The target is PhnG, a protein of the phosphonate C-P lyase system from Bacillota.

Target sequence: MRRRERTEILIQGSEDIAKEFAKEIAMKYKVTVIQKPESALVLLKTRETAKKSLFYLGEMLVTECTVQIQDSIGIGIVKGHREELAQSLAIIDAAYQADLGETRLWSHALENEKKNIQKNLQELNRSILRTKVNFETMDVQ

Starting antibody Fv, numbered sequentially along each chain: VH: QVKLVESGGGVVQPGRSLRLSCEASGFDLSLYLTHWVRQAPGKGLEWVAVISGVLNLKYYADSVKGRFTISRDNSKNTVFMQMDSLRAEDTAVYYCHREDIGRNGLDDYWGQGTLVTVSS VL: DIQMTQSPSTLSASVGDRVTITCRASQSISDKLAWYQQKAGKAPKLLIYKASSLESGVPSRFSGSGSETDFTLTISSLQPDDVATYYCQQNLDAALTFGQGTKVEIK

Co-folded model of the target and the binder:
Amino acid sequence: MRRRERTEILIQGSEDIAKEFAKEIAMKYKVTVIQKPESALVLLKTRETAKKSLFYLGEMLVTECTVQIQDSIGIGIVKGHREELAQSLAIIDAAYQADLGETRLWSHALENEKKNIQKNLQELNRSILRTKVNFETMDVQ
Amino acid sequence: QVKLVESGGGVVQPGRSLRLSCEASGFDLSLYLTHWVRQAPGKGLEWVAVISGVLNLKYYADSVKGRFTISRDNSKNTVFMQMDSLRAEDTAVYYCHREDIGRNGLDDYWGQGTLVTVSS
Amino acid sequence: DIQMTQSPSTLSASVGDRVTITCRASQSISDKLAWYQQKAGKAPKLLIYKASSLESGVPSRFSGSGSETDFTLTISSLQPDDVATYYCQQNLDAALTFGQGTKVEIK
């Protein structure tokens, strides 16, 4: 499982999974905080398709955290003010970078969470489609 | 001293059940991955199941999935394997194996093994 | 499942001979390979981890090499105490898999 996909699952899924993974690591390994969970603003930019020019859409609040486990650096970045999740993501990232054996079993749990995320999106899409059909069949007259 | 002691092996008929135990001393089982690995007479090593420490995550070999259940009792510092619907091909010495996954898997420990014989 | 194919299945050599055992993985496993020694009636004993790192207390005549899919265990000078069955094992996945084993005998 690639780093990007893993991180997306942990952010989109149950927050408890990230917390439990980070707790497991913190109980067994020395986790050194390099950068405490801190708020930051990220500039949102987009490229206009026709002219390929950048224009500024706004700013997004993120929380970032950096930790070290053994010789490996882990980085957690998440939208919003989410200090515990940012730290959990950083610890998890550092655990994967350090190739800690706990991560080998986490992949099975993450695959299950990926399925739960997909199931929840399917339920949401079904709800949206029902609403769209109702609008389209309504008599506006 | 780190020590793993398996017990609960014996002779049983096909379709019966057995419960294996792996009692740990010198360390806390809840902090490590614990595996069951089996070896049929005259054959090679075959991985069977694993239970993770803190999170209690479990995974099984396809050959035993649905029939075997790994579990842990932290108060007894013991990992169990409940083996249901036993078959002749389950006949093996069963080893408890602690994998220390910290710094490069350095502290590899095995129990002495317990023999399970499934025959009519 | 990651399959491990080990060869030869049986090897006879004289004391002092250089012995080579090979192991091939069905997919890349980076350096996530261990070598075990098992003597009759005993539990396996770890010799090599991370493909080439020697476990504490293992004689220096044992060495490991390789990466990705092709791995080798070498005994530089076979001793009587080395009569055993040797297994490679991948540990990239938590579902460990072992090679079929190589039985080493003295002529």
């Amino acid at each position: 499982m690639r780093r990007r996909e893993r991180t997306e699952i942990l952010i989109q899924g149950s927050e408890d999974i990230a917390k439990e993974f980070a707790k497991e690591i913190a109980m067994k390994y020395k986790v050194t905080v390099i950068q405490k969970p801190e708020s930051a603003l990220v500039l949102l930019k987009t490229r206009e398709t026709a002219k390929k020019s950048l224009f500024y859409l706004g700013e997004m609040l993120v929380t970032e955290c950096t930790v070290q486990i053994q010789d490996s650096i882990g980085i957690g970045i998440v939208k919003g003010h989410r200090e515990e999740l940012a730290q959990s993501l950083a610890i998890i990232d550092a655990a994967y970078q350090a190739d800690l054996g706990e991560t080998r079993l986490w992949s099975h749990a993450l695959e299950n969470e990926k399925k739960n995320i997909q199931k929840n999106l399917q339920e949401l899409n079904r709800s949206i489609l029902r609403t769209k059909v109702n609008f389209e069949t309504m008599d506006v007259q | 001293q780190v020590k793993l002691v398996e017990s609960g092996g014996g002779v049983v008929q096909p379709g019966r059940s057995l419960r294996l135990s792996c009692e740990a001393s010198g360390f806390d089982l809840s902090l490590y991955l614990t595996h069951w690995v089996r070896q049929a007479p005259g054959k090679g090593l075959e991985w069977v199941a694993v239970i993770s420490g803190v999170l209690n995550l479990k995974y099984y070999a396809d050959s035993v999935k649905g029939r075997f259940t790994i579990s842990r009792d932290n108060s007894k510092n013991t990992v169990f394997m409940q083996m249901d619907s036993l078959r002749a091909e389950d006949t093996a010495v069963y080893y408890c194996h602690r994998e220390d996954i910290g710094r490069n898997g350095l502290d590899d420990y095995w129990g002495q093994g317990t023999l399970v014989t499934v025959s009519s | 499942d990651i399959q491990m194919t080990q060869s030869p299945s049986t090897l006879s050599a004289s004391v002092g001979d250089r012995v080579t055992i090979t192991c091939r993985a069905s997919q890349s496993i980076s350096d996530k390979l261990a070598w075990y020694q098992q003597k009759a009636g005993k539990a396996p004993k770890l010799l090599i981890y991370k493909a080439s790192s020697l476990e504490s207390g293992v004689p220096s005549r044992f060495s490991g090499s390789g990466s990705e899919t092709d791995f080798t265990l070498t005994i530089s000078s076979l001793q009587p105490d080395d009569v055993a069955t040797y297994y490679c094992q991948q540990n990239l996945d938590a579902a460990l898999t072992f090679g079929q084993g190589t039985k080493v005998e003295i002529k």

All the structures and binding effects described here come from prediction, not from measurement.

The first mutant carries light K32Y, which is predicted to bind far more loosely than the starting antibody, our initial working design. Light K32, in CDR-L1, forms a salt bridge with target D99. With tyrosine there, the antibody cannot be placed on the target with any confidence. Tyrosine is bulky and has no positive charge to offer an aspartate, so the lost pairing is a likely cause. The lysine stays.

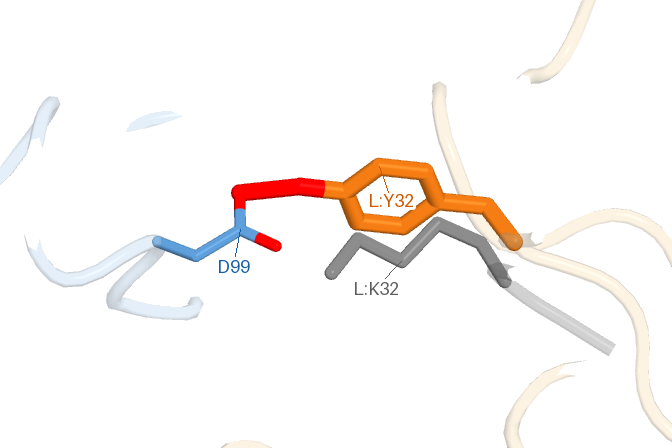
Light K32Y beside target D99, with the old side chain in gray, the new one in orange and the target in blue. Here and below, any dashes link polar atoms that lie close in one sampled model; a bond that most other predictions lack is treated as absent in the text.

For heavy G102N together with light D93E, the computed change in binding is essentially nil. In CDR-H3, heavy G102 only grazes target Y29, Q70 and L100, whereas asparagine hydrogen bonds to target Y29 and the backbone of target G101. Heavy R103 also comes to rest against target R104. In CDR-L3, light D93 brushes target R104 and H108, and glutamate keeps only the first of these. The new hydrogen bonds may just repay the cost of taking polar groups out of water, or the two substitutions may offset each other. Neither is kept.

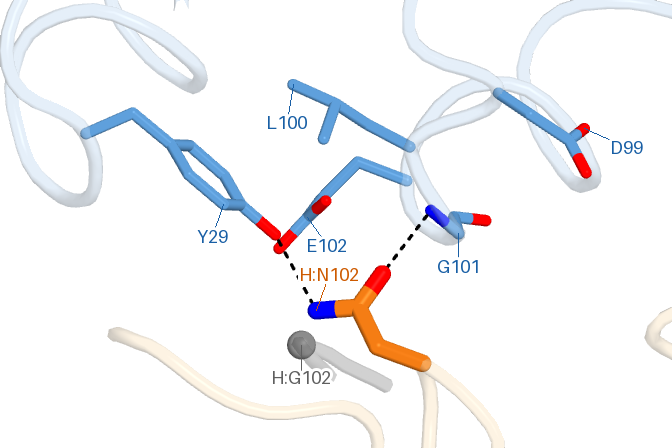
Heavy G102N among target Y29, D99, L100, G101 and E102, with the old binder overlaid on the new pose.

Heavy I101F, in CDR-H3, seems in the model to leave complex formation unaffected. The isoleucine lies against target G101 and E102, while phenylalanine gives up both for a glancing contact with target R104. Those particular contacts appear dispensable, at least when the replacement is also hydrophobic. The working design keeps its isoleucine.

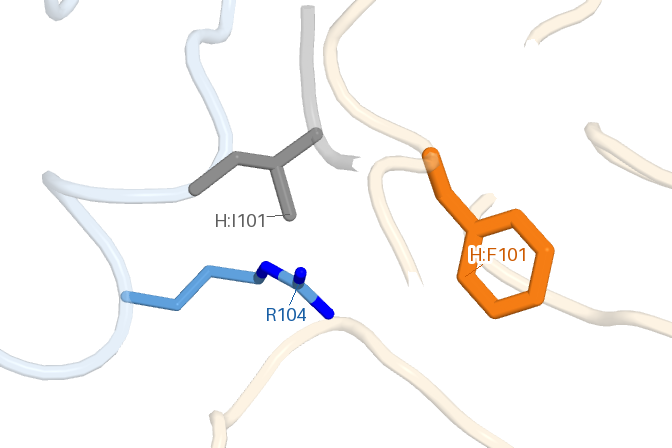
Heavy I101F near target R104, with the old binder overlaid on the new pose.

In the heavy L57F mutant, predicted recognition of the target is far poorer. This CDR-H2 leucine nestles against target L105, W106 and A109, a hydrophobic patch on a helix. Phenylalanine is hydrophobic too, but yields no reliable bound structure. Shape is the plausible problem, since a broad, rigid ring may not fit where a smaller branched side chain does. The leucine is retained.

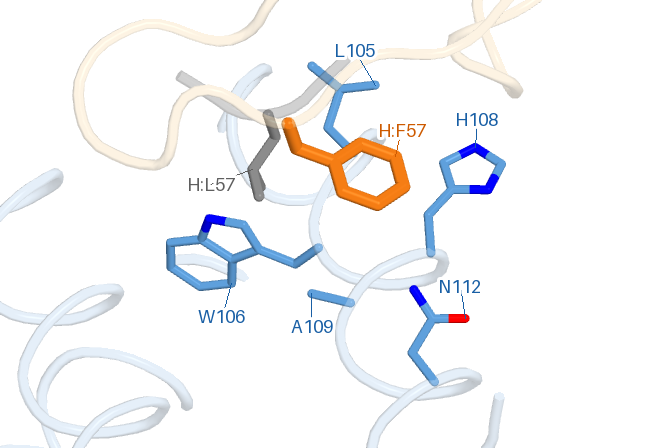
Heavy L57F with target L105, W106, H108, A109 and N112.

Back in CDR-H3, heavy I101K makes the modelled interaction weaker than that of the working design. Lysine loses the packing against target G101 and E102 and only skims target Y29, while heavy L57 slips off target A109. Phenylalanine gave up the same local contacts without penalty, so the cost more likely comes from putting a positive charge where a nonpolar group sat, near target K28 and R104. This substitution is dropped.

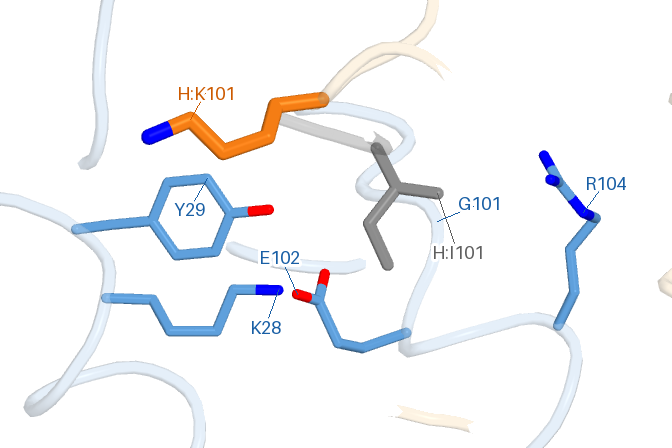
Heavy I101K with target K28, Y29, G101, E102 and R104.

If the antibody takes on both heavy N104H and light N91Y, its complex with the target is expected to form more readily. Heavy position 104, in CDR-H3, has no lasting contact with the target before or after. Light position 91, in CDR-L3, keeps its backbone hydrogen bond to target R104. Elsewhere, heavy L31 loses its packing against target K28, as does heavy L57 against target A109. These contacts do not explain the gain, and neither substitution can be credited alone. Both enter the working design.

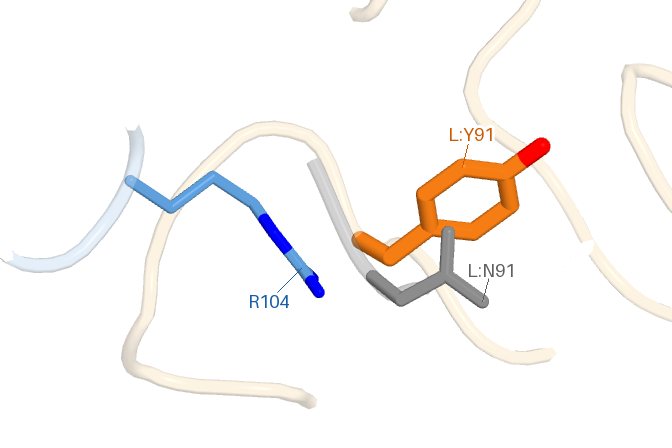
Light N91Y beside target R104.

Heavy V54Q, compared with this updated design, produces tighter predicted binding. The CDR-H2 valine sits against target E24 and M27 and makes a backbone hydrogen bond to the former. Glutamine keeps only the contact with target M27, but heavy L57 regains target A109 and light Y91 now leans on target R104. A longer, polar side chain may suit this partly charged surface and let nearby residues settle more snugly. The glutamine is carried forward.

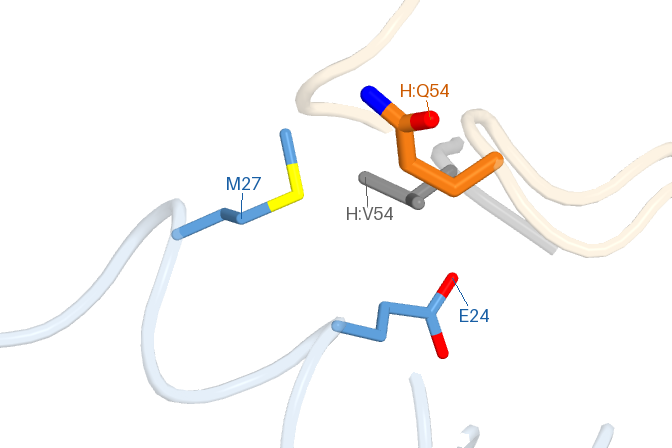
Heavy V54Q with target E24 and M27.

For heavy S52T with heavy Y59I, both in CDR-H2, the computed change in binding is a large decrease. Heavy S52 lightly touches target E24 and L105, and threonine presses against that leucine. Heavy Y59 rests on target H108, and isoleucine keeps this contact while also reaching target L105. Heavy L33 joins them there, and light K32 loses its packing against target D99. More contact is not always helpful: crowding around target L105 may shift the antibody, or the tyrosine ring may be the better partner for histidine. The two effects cannot be separated, and the pair is discarded.

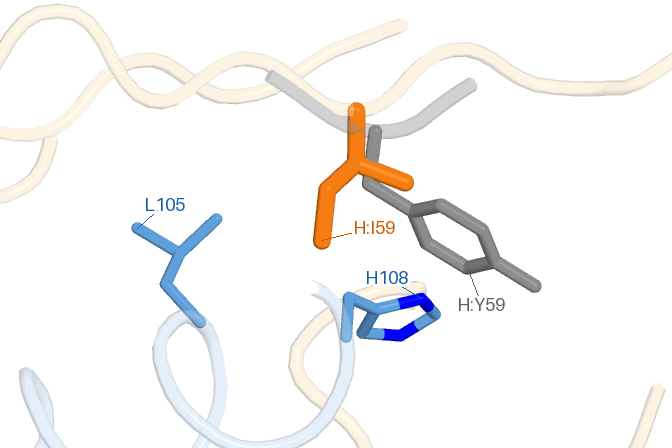
Heavy Y59I with target L105 and H108.

Heavy L55T combined with heavy G102T seems, by prediction, to favor complex formation. In CDR-H2, heavy L55 lies across target E20, F21 and E24. Threonine keeps the two glutamates, and heavy L57 takes over target F21. Heavy position 102 goes from faint contact with target A98 and D99 to none that persists. Heavy S52 gains a hydrogen bond to target E24, although heavy D100 moves close to the like-charged target E102. Packing is also lost between heavy L33 and target G101, light K32 and target D99, and light Y91 and target R104. A small hydroxyl-bearing residue may be a better neighbor for two glutamates than leucine is, but either substitution could be responsible. Both join the working design.

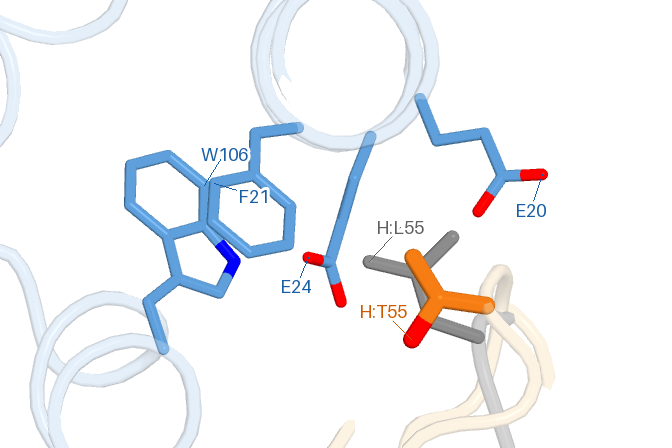
Heavy L55T with target E20, F21, E24 and W106.

In the mutant with heavy S52D and heavy Q54R, modelled recognition is far poorer. In the working design, heavy S52 hydrogen bonds to target E24, and heavy Q54 lies against target E24 and M27. The mutant has no trustworthy bound arrangement to compare. Aspartate would replace a hydrogen bond donor with a negative charge beside a glutamate, which is a reasonable suspect, though the bulk of arginine could also contribute. Neither is adopted.

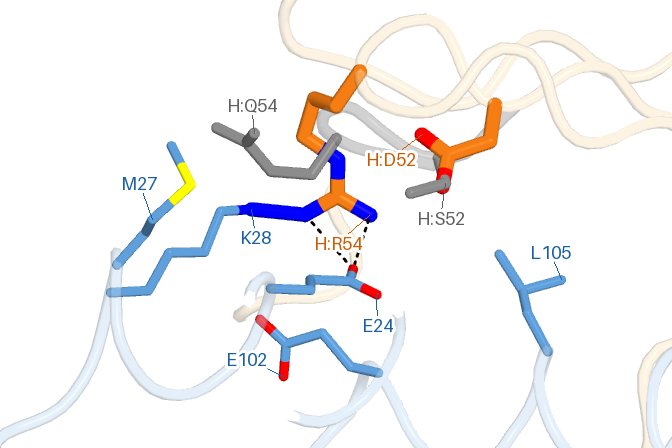
Heavy Q54R and S52D with target E24, M27, K28, E102 and L105.

Heavy L31E, paired with the reversion heavy T55L, makes the predicted interaction much weaker. Heavy L31, in CDR-H1, rests against target M27 and K28 and has a backbone hydrogen bond to that lysine. Glutamate scarcely reaches target K28, despite their opposite charges. The restored heavy L55 recovers target F21 and heavy I101 picks up target E102, but heavy S52 loses its hydrogen bond to target E24. Heavy D100 moves away from target E102 and also loses a salt bridge with target K28. Stripping nonpolar packing from CDR-H1 probably hurts, though the reversion may share the blame. The working design stands.

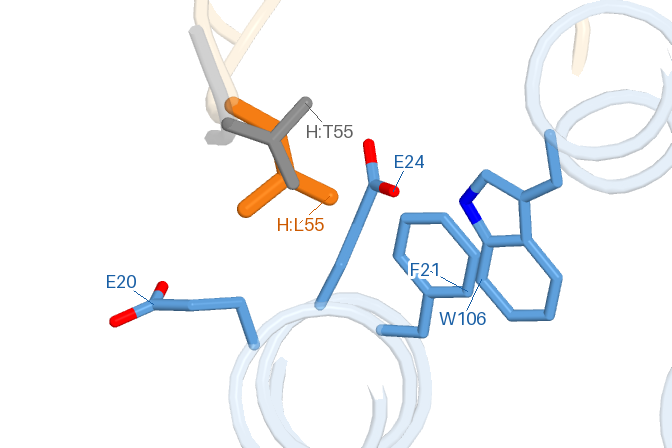
Heavy T55L with target E20, F21, E24 and W106.

With light L92I, the complex is expected to form about as readily as before. Leucine and isoleucine at this CDR-L3 position both make only marginal contact with target R104, so moving a branch point presumably changes little that the target can sense. The leucine remains.

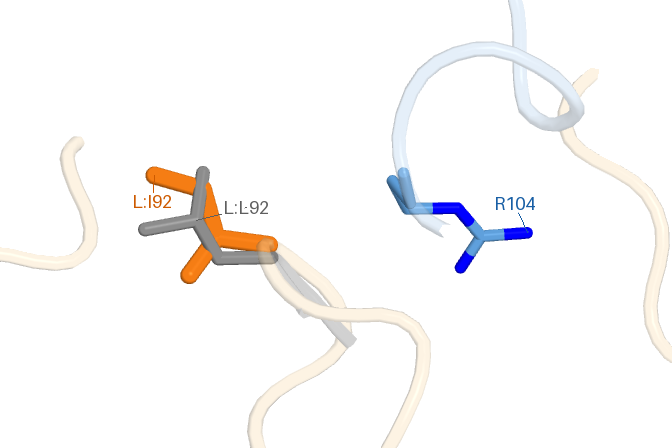
Light L92I beside target R104.

Heavy G53P produces computed binding about equivalent to that of the working design. The CDR-H2 glycine hardly meets target E24, while proline fits against target E24 and E102. Heavy Q54 and T55 gain backbone hydrogen bonds to target E24, and heavy S52 loses its own bond to that residue. This looks like an even trade between two ways of holding one glutamate, and the proline is not kept.

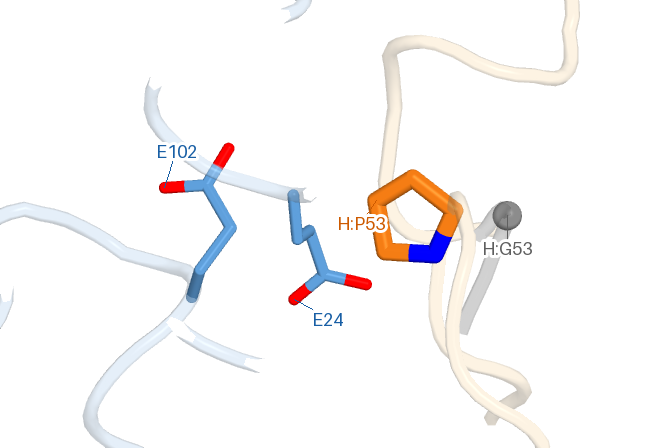
Heavy G53P with target E24 and E102.

For heavy Y32E, in CDR-H1, the predicted change in binding is a steep drop. The tyrosine lies along target K28, and glutamate forms a salt bridge with it instead. However, that lysine loses both its salt bridge with heavy D100 and its packing with heavy L31. The hydrogen bond from heavy S52 to target E24 gives way to backbone bonds from heavy Q54 and T55, and heavy T55 reaches target F21. The new salt bridge seems merely to replace an existing one while sacrificing the packing around the lysine's hydrocarbon stem. The tyrosine stays.

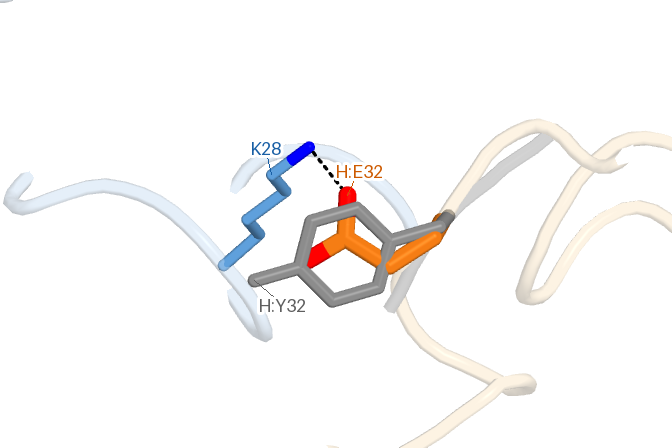
Heavy Y32E beside target K28.

The best design overall carries heavy V54Q, L55T, G102T and N104H with light N91Y. It is predicted to bind far better than the starting antibody, and its interface is modelled with confidence.

Final sequence: VH: QVKLVESGGGVVQPGRSLRLSCEASGFDLSLYLTHWVRQAPGKGLEWVAVISGQTNLKYYADSVKGRFTISRDNSKNTVFMQMDSLRAEDTAVYYCHREDITRHGLDDYWGQGTLVTVSS VL: DIQMTQSPSTLSASVGDRVTITCRASQSISDKLAWYQQKAGKAPKLLIYKASSLESGVPSRFSGSGSETDFTLTISSLQPDDVATYYCQQYLDAALTFGQGTKVEIK

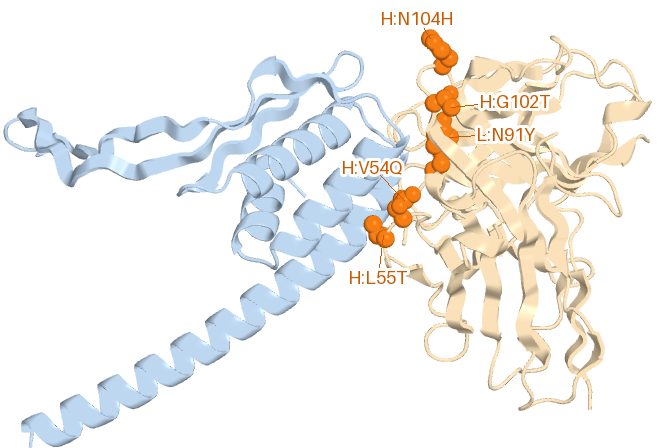
The whole final complex, with the target in pale blue, the binder in pale orange and the side chains that differ from the start as orange spheres.

The predictions favor a binder that covers the hydrophobic patch of target F21, L105, W106 and A109 with modestly sized aliphatic side chains. Leucine at heavy 57 is central, with heavy V50 and light A94 also meeting target L105, and heavy Y59 and light D93 meeting target H108. Facing the acidic target E20 and E24, they favor neutral polar residues: glutamine at heavy 54 and, on the less direct evidence of paired substitutions, serine at heavy 52 and threonine at heavy 55. Around target M27 and K28, they favor packing from heavy L31 and Y32. Salt bridges complete the modelled interface, joining light K32 to target D99, heavy E99 to target R104, heavy D100 to target K28 and heavy R103 to target D71.

The predictions disfavor an aromatic ring at heavy 57 or light 32, lysine at heavy 101 and glutamate at heavy 32. Acidic residues at heavy 31 or 52 are also suspect, as are heavy S52T and Y59I, though each appears only in a double mutant. On this surface, an extra contact or salt bridge is not expected to help if it displaces a good one already there.